# Tuning a nanobody against a cystatin-B-like protein

The target is a cystatin-B-like protein from Clarias catfish, and the sequence here may be just one domain of it. The binder is a 124-residue nanobody, and both chains are numbered sequentially, not by an antibody scheme.

Target: MASTTVIMFPGMLSSQKDANAAAQQICDKLKFQAEQQAGRKFGIFTAKFYKTHTMGIGIVFIKVHVGGGQYAHLRIYQKQPGDPNPELKGIQYPKTLDDHIVIF

Starting nanobody: QVQLQESGGGLVQAGESLRLSCAASGGTISTFYMGWFRQAPGKEREFVASINSDGSYTYAMDFVKGRFTISRDNSKNTLYLQMNSLKPEDTAVYYCAAIDILSLISRGPLEFYWGQGTQVTVSS

Co-folded model of the target and the binder:
Amino acid sequence: MASTTVIMFPGMLSSQKDANAAAQQICDKLKFQAEQQAGRKFGIFTAKFYKTHTMGIGIVFIKVHVGGGQYAHLRIYQKQPGDPNPELKGIQYPKTLDDHIVIF
Amino acid sequence: QVQLQESGGGLVQAGESLRLSCAASGGTISTFYMGWFRQAPGKEREFVASINSDGSYTYAMDFVKGRFTISRDNSKNTLYLQMNSLKPEDTAVYYCAAIDILSLISRGPLEFYWGQGTQVTVSS
């Protein structure tokens, strides 16, 4: 059941930040995997916001606009900043603009 | 399967202290991000404080800051909450909770663990 998605530990994630070019590059590399997990193709896949794990373990959560007022939240692992091979570790879909980015 | 069990609750007078323990069995807590939550009668469960896997980082909500201290002893597989200057509004069932931080870098669902709770009652 999706209710095992996280009771928020407020200290685990950074404040929300606006997506940048680096966030979009990560999303572009992971679009196909995200589509497979969501069960649908995304014509729009635009990073909007992100949060990072506060202890710097290479985990990033990105909110991605996927068109039609729908969003996806991606959990992404990078071995280091600029990792050419980021890894999609989880997805929440569909989400809304107003859904908070939480640990999942 | 890791199981968490709280202890140390009880009835105390306002201004007094209690120390809660959360002992783990069935596995080690060395990679767990852990925390304490509480639930007062008729209210939603609310976050109180958290601590990272080696204890180097802690975070606590403003309503307990300066009064409650979270700590851990990984060699004893135990999480603690030192509660000082207790107030009647601190009356609640206190739960420990954990997430294995290694599951964040693995594919698949995160692993969350909850204890059964221990009652703290603070009389005026």
């Amino acid at each position: 059941m999706a209710s095992t998605t996280v009771i928020m530990f407020p200290g685990m994630l950074s404040s929300q930040k606006d997506a940048n070019a680096a966030a979009q590059q990560i999303c572009d590399k992971l679009k196909f995997q995200a589509e497979q997990q969501a069960g649908r193709k995304f014509g729009i896949f635009t990073a909007k916001f992100y949060k990072t794990h506060t202890m710097g373990i290479g985990i990033v959560f990105i909110k991605v606009h996927v068109g039609g007022g729908q969003y996806a939240h991606l959990r992404i692992y990078q071995k280091q900043p600029g990792d050419p091979n980021p890894e999609l570790k989880g997805i929440q879909y569909p989400k809304t603009l107003d859904d908070h980015i939480v640990i999942f | 399967q890791v199981q968490l069990q709280e202890s140390g609750g009880g009835l105390v007078q306002a201004g007094e202290s209690l120390r809660l323990s959360c002992a783990a069995s069935g596995g080690t807590i060395s990679t767990f991000y852990m925390g304490w939550f509480r639930q007062a009668p008729g209210k939603e469960r609310e976050f109180v404080a958290s601590i990272n896997s080696d204890g180097s980082y802690t975070y606590a909500m403003d309503f307990v800051k300066g009064r409650f201290t979270i700590s851990r002893d990984n060699s004893k597989n135990t999480l603690y909450l030192q509660m000082n200057s207790l107030k009647p509004e601190d009356t609640a069932v206190y739960y420990c909770a954990a997430i294995d931080i290694l599951s964040l870098i693995s594919r698949g669902p995160l692993e969350f663990y909850w204890g059964q709770g221990t009652q703290v009652t603070v009389s005026s």

The site spans three parts of the target: an N-terminal stretch from V6 to M12, a loop around H53, M55 and I57, and strand residues I59, R75, Y77 and K89, along with C-terminal I103 and F104. The binder starts with framework and CDR side chains around the N-terminal stretch, CDR2 against the loop and CDR3 across the strands.

All structures and binding changes here are computed, not measured. Each variant is made from the working design, the best so far, and compared with it.

## 1. I99L

Against the target, I99L is predicted to perform on par with the working design. In CDR3, isoleucine rests against target F9 and M12, while leucine only grazes them and target I103. The looser contact has no evident cost, but I99 stays.

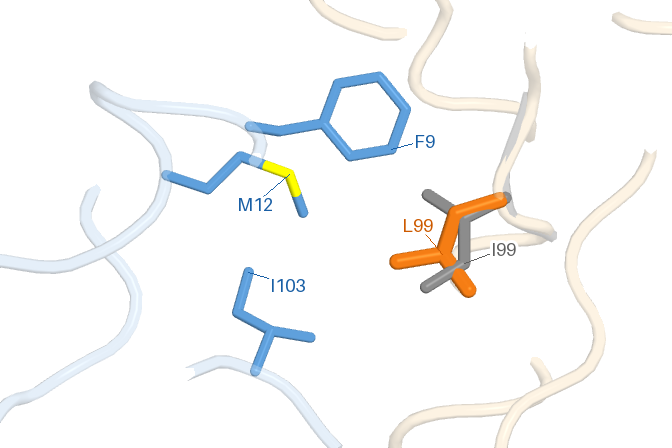
I99L near target F9, M12 and I103, with the old side chain gray, the new one orange and target residues blue. Throughout, dashed lines are the polar contacts of just the one model drawn; the text counts only contacts that most of the models share.

## 2. S50V

S50V is expected to weaken binding. The CDR2 serine only brushes target F9, and with valine the model cannot place the binder reliably. This spot may be poorly suited to a branched, nonpolar group, so serine is kept.

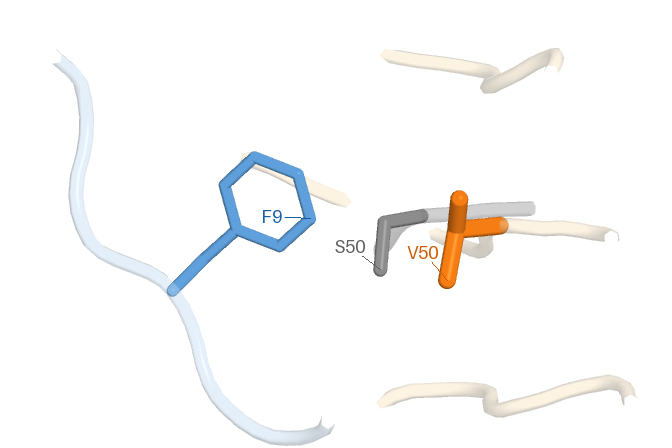
S50V beside target F9.

## 3. Y33K/L110F

Following Y33K/L110F, the complex shows impaired predicted binding. Y33 in CDR1 had covered target F9 and M12, and L110 in CDR3 had met target I103 and F104. The variant has no dependable pose and is dropped. Either a charge among nonpolar residues or a bulky new ring could be responsible.

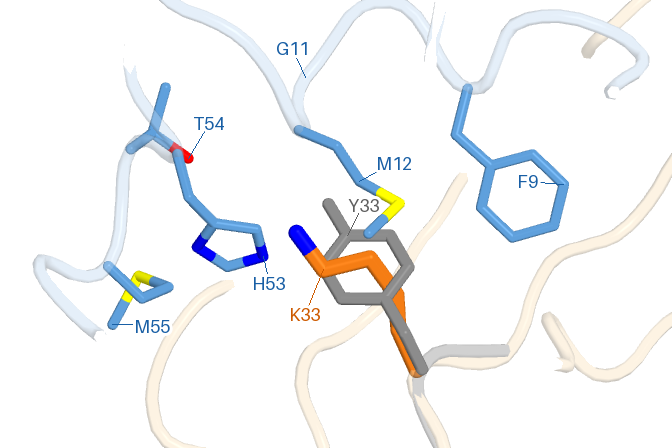
Y33K laid onto the earlier design's pose, near target F9, M12 and H53.

## 4. S50D/S53W

I'd call S50D/S53W a big winner for predicted binding, and it becomes the working design. D50 sits against target F9 and hydrogen-bonds to the backbone of target G11. Also in CDR2, W53 reaches target M55, where serine had no steady partner.

Nearby contacts shift too: binder F37, F112 and W114 pick up target V6, F9 and M8 respectively, while some packing by binder I99, L110 and W114 is lost. A polar anchor and a broad ring against methionine are both plausible gains, and the pair cannot be separated.

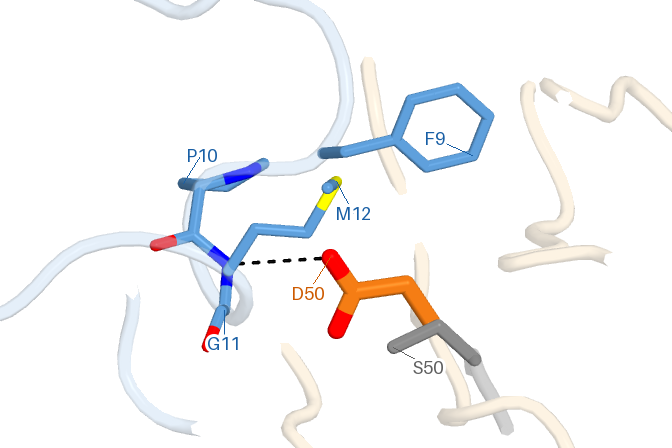
S50D beside target F9, P10, G11 and M12.

## 5. D50L/I99H

D50L/I99H is predicted to perform far worse than the working design, and yields no trustworthy pose. Leucine cannot make the aspartate's hydrogen bond to target G11, and histidine puts a polar ring where isoleucine met target F9. Either could matter, and neither is kept.

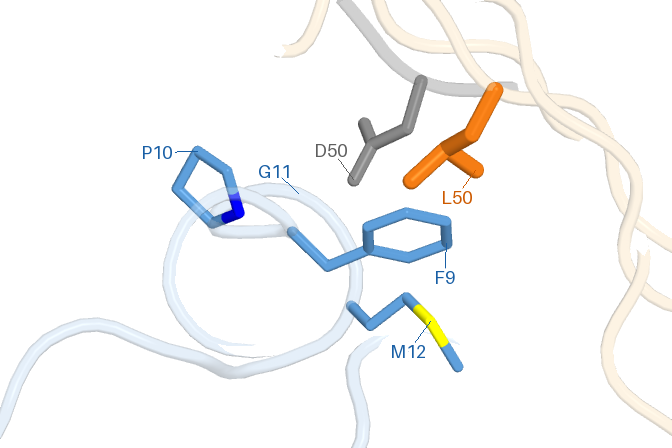
D50L near target F9, P10, G11 and M12.

## 6. Y33L/A98V

Y33L/A98V leaves computed binding about as it is and is not adopted. L33 retains target F9 and M12 but gives up target M55, while binder Y57 gains target M12. Position 98 in CDR3 only skims target F9 with either residue. An aromatic ring at 33 appears dispensable.

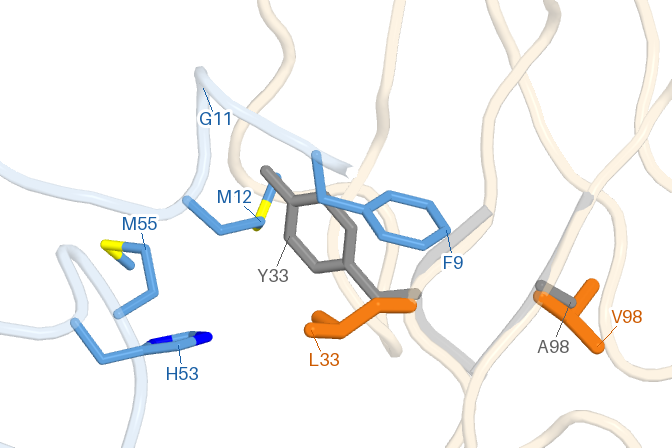
Y33L/A98V with target F9, M12 and M55.

## 7. Y57H/G108R

Following Y57H/G108R, modelled binding is impaired, and the pair is discarded. In CDR2, position 57 trades target G11 for target M55. In CDR3, the G108 backbone had hydrogen-bonded to target R75 and the backbone of target K89; arginine loses both bonds, and binder L110 slips off target R75. Glycine may allow a close approach that a long, positive side chain prevents, though Y57H could contribute.

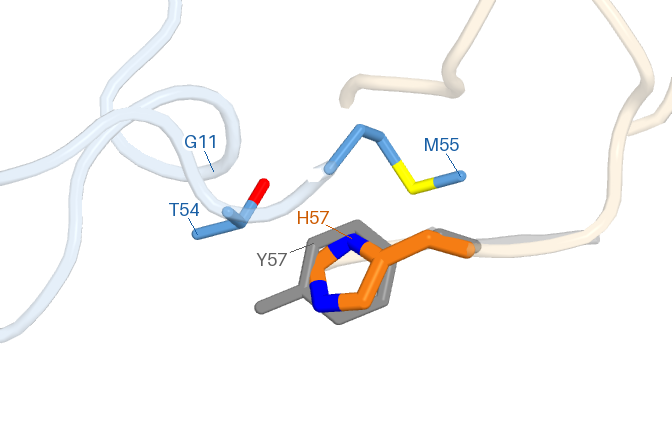
Y57H near target G11, T54 and M55.

## 8. M34F/I105L

I'd call M34F/I105L neutral for predicted binding, so the working design stands. Position 34 in CDR1 remains at the fringe of target F9. In CDR3, L105 reproduces isoleucine's packing against target I59 and Y77 and its backbone hydrogen bond to target K89. Added contacts with target M12 and I103 elsewhere bring no clear benefit.

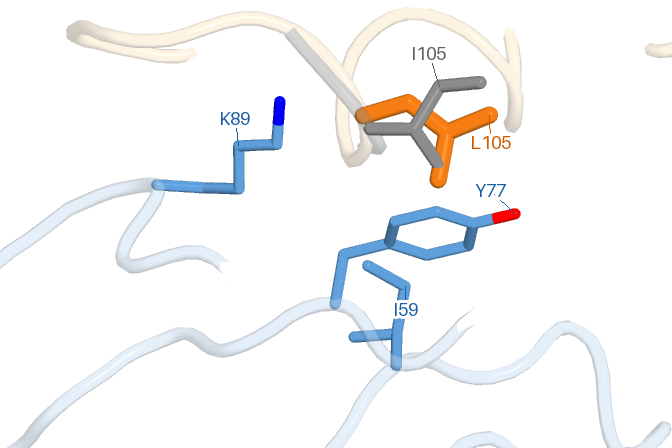
I105L against target I59, Y77 and K89.

## 9. Y33L/I105F

Y33L/I105F is predicted to outperform the working design, and replaces it. F105 keeps isoleucine's contacts and extends to target I57. L33 holds only target M12, while binder D50, Y57 and W114 gain target G11, M12 and V6 respectively. Since Y33L was part of a neutral pair in variant 6, the larger ring at 105 is the likelier contributor, although it is not tested alone.

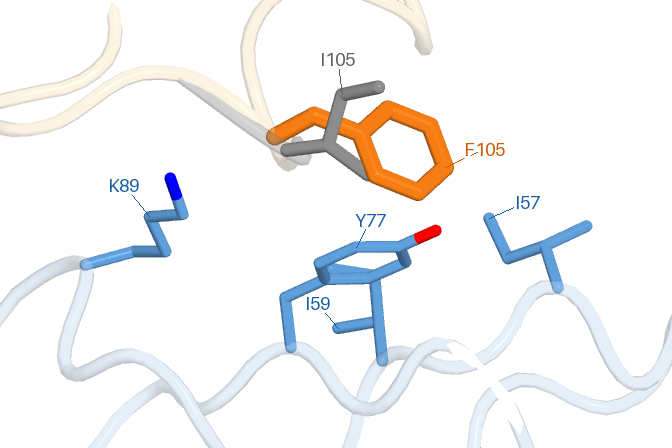
I105F against target I57, I59, Y77 and K89.

## 10. F105I/G108R

F105I/G108R is expected to weaken binding sharply and is rejected. Isoleucine no longer reaches target I57, and R108 again forfeits the backbone hydrogen bonds to target R75 and K89. A new bond from the binder's S103 backbone to target R75 does not make up the difference. Both mutations plausibly loosen CDR3's hold.

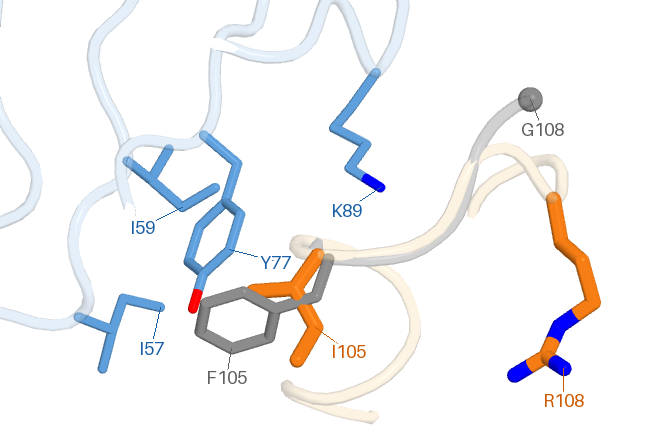
F105I/G108R with target I57, I59, Y77 and K89.

## 11. F112G

Following F112G, the complex shows severely impaired predicted binding. The CDR3 phenylalanine had lain against target M8 and F9, whereas glycine only just reaches target I7. Binder F37 also shifts from target V6 and M8 to target F9. This single mutation shows that F112 matters in the model, probably by bracing the target's N-terminal stretch, and the ring stays.

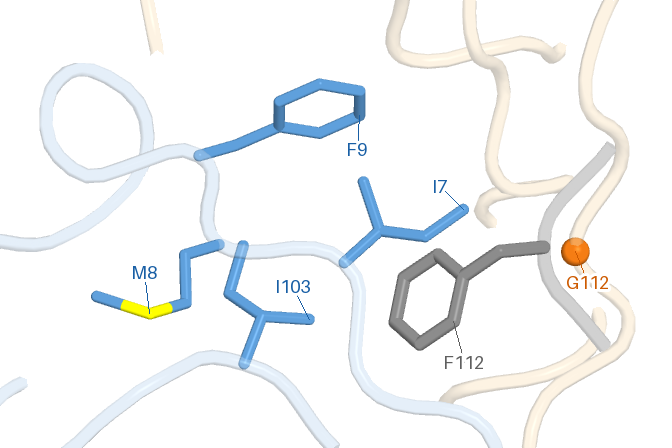
F112G beside target I7, M8 and F9.

## 12. L33Y/L104I

I'd call L33Y/L104I a heavy loser for predicted binding, and it is set aside. Y33 keeps target M12 and adds a hydrogen bond to target H53, while binder Y57 moves from target M12 to target G11. In CDR3, I104 retains leucine's contact with target I59 and its backbone bond to target R75. These contacts do not explain so large a drop.

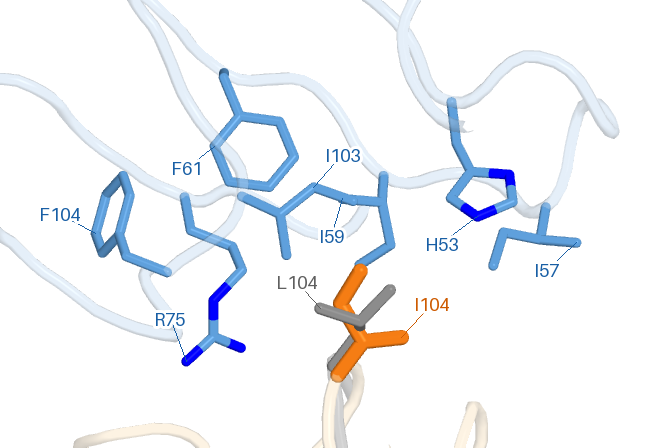
L104I among target I57, I59, R75 and F104.

## 13. I99L

This time I99L is predicted to perform better than the working design, and it is carried forward. Both isomers lie against target F9, so the contacts offer no explanation. The same mutation was neutral in variant 1, which suggests that its value depends on the changes made since.

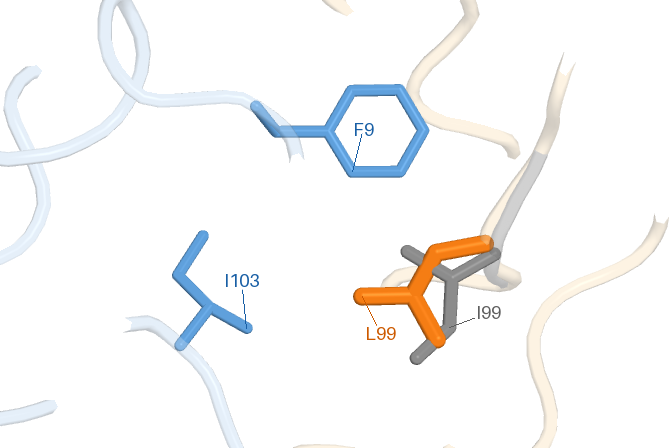
I99L near target F9 and I103.

## 14. A98V/I101V

A98V/I101V leaves predicted binding essentially unchanged and is not taken up. Position 98 stays marginal. Shortening I101 in CDR3 weakens its contact with target H53 and I57, but binder W53 now reaches target I57, perhaps compensating.

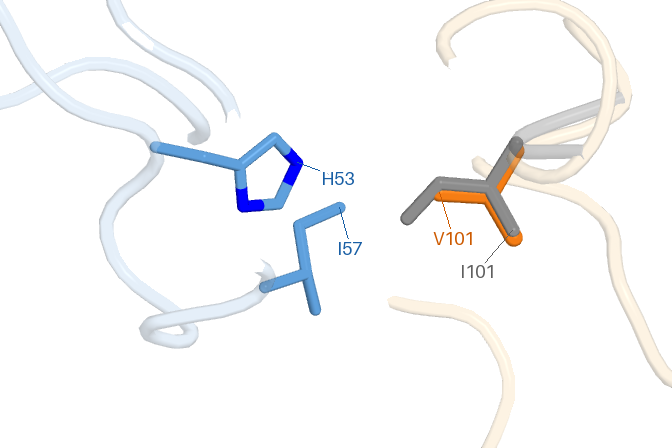
I101V near target H53 and I57.

## 15. Y59N/F112I

Following Y59N/F112I, computed binding is greatly impaired, and neither mutation is kept. N59 in CDR2 still meets target G11, but I112 loses target M8 and F9 and finds no steady partner. Together with variant 11, this suggests that 112 needs the ring's reach, although Y59N may share the blame.

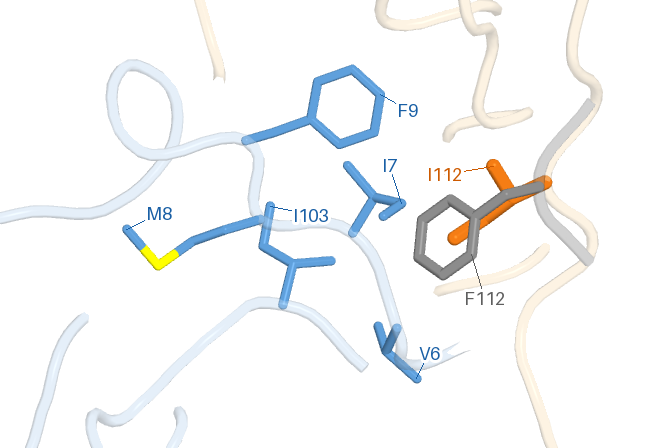
F112I near target V6, I7, M8 and F9.

## 16. D50I/Y57L

I'd call D50I/Y57L a major loser for predicted binding; it has no reliable pose and is dropped. D50 had contacted target F9, G11 and M12, and Y57 had spanned target M12 and M55. Valine, leucine and isoleucine at 50 have each now accompanied an uncertain pose, suggesting a preference for a polar group near the target backbone. Only valine was tested alone.

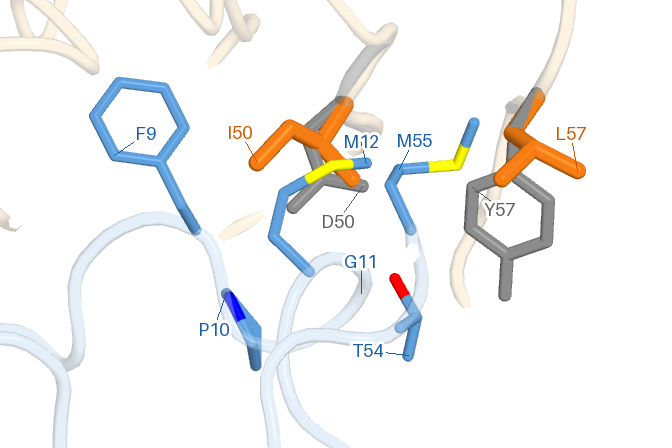
D50I/Y57L laid onto the earlier design's pose, near target F9, G11, M12 and M55.

## 17. Y59R/F105Y

Y59R/F105Y is predicted to perform far worse than the working design, which is retained. Y105 keeps phenylalanine's contacts, adds target G56 and hydrogen-bonds to the backbone of target I57. R59 still meets target G11, but binder D50 loses its hydrogen bond there. Arginine may disturb that anchor, or the new hydroxyl may shift the binder; either way, a gained bond does not guarantee a gain overall.

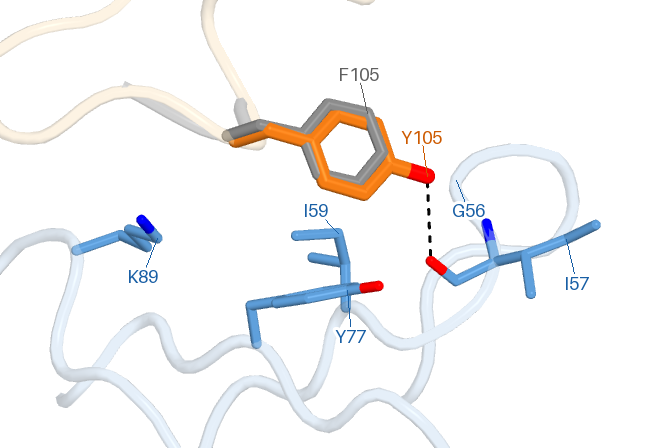
F105Y with target G56, I57, I59, Y77 and K89.

## 18. Y59I/S106V

Y59I/S106V is expected to weaken binding and is not kept. Binder I59 still meets target G11, and V106 in CDR3 preserves the backbone hydrogen bond to target R75, so the contacts leave the loss unexplained. Every variant replacing Y59 has fared worse, though always with a second mutation present.

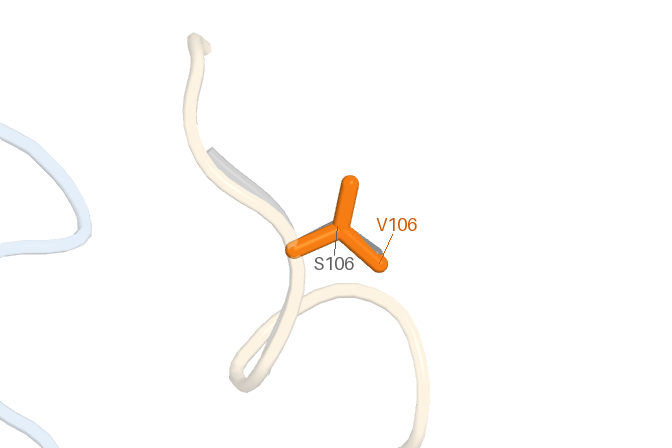
S106V, with no target residue close enough to be drawn.

## The best design

The best design comes from variant 13 and carries Y33L/S50D/S53W/I99L/I105F. Its modelled interface is confident, and its predicted binding is far better than that of the starting nanobody.

Final sequence: QVQLQESGGGLVQAGESLRLSCAASGGTISTFLMGWFRQAPGKEREFVADINWDGSYTYAMDFVKGRFTISRDNSKNTLYLQMNSLKPEDTAVYYCAALDILSLFSRGPLEFYWGQGTQVTVSS

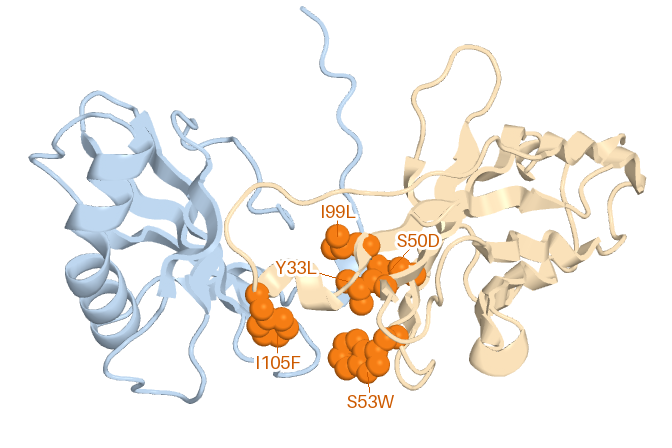
The final complex, with the target pale blue, the binder pale orange and side chains that differ from the start as orange spheres.

## What this target wants

The predictions favor nonpolar cover for the target's N-terminal stretch from V6 to M12, supplied by binder L33, F37, F47, L99, F112 and W114. The ring at 112 has the most direct support. Within this patch they favor a polar anchor, binder D50, bonded to the backbone of target G11. Aromatic binder residues W53, Y57 and Y59 cover target M55, M12 and G11, though their individual contributions are unresolved.

On the strands, the predictions favor phenylalanine at binder 105, spanning target I57, I59 and Y77, with leucines at binder 104 and 110 meeting target I59, I103 and F104. The CDR3 backbone at 104, 105, 106 and 108 should stay free to hydrogen-bond with target R75 and K89, and glycine appears to suit 108.

They argue against aliphatic residues at binder 50 and a smaller side chain at 112. On the evidence of paired mutations, they also discourage lysine at 33, arginine at 108, isoleucine at 104 and replacing Y59.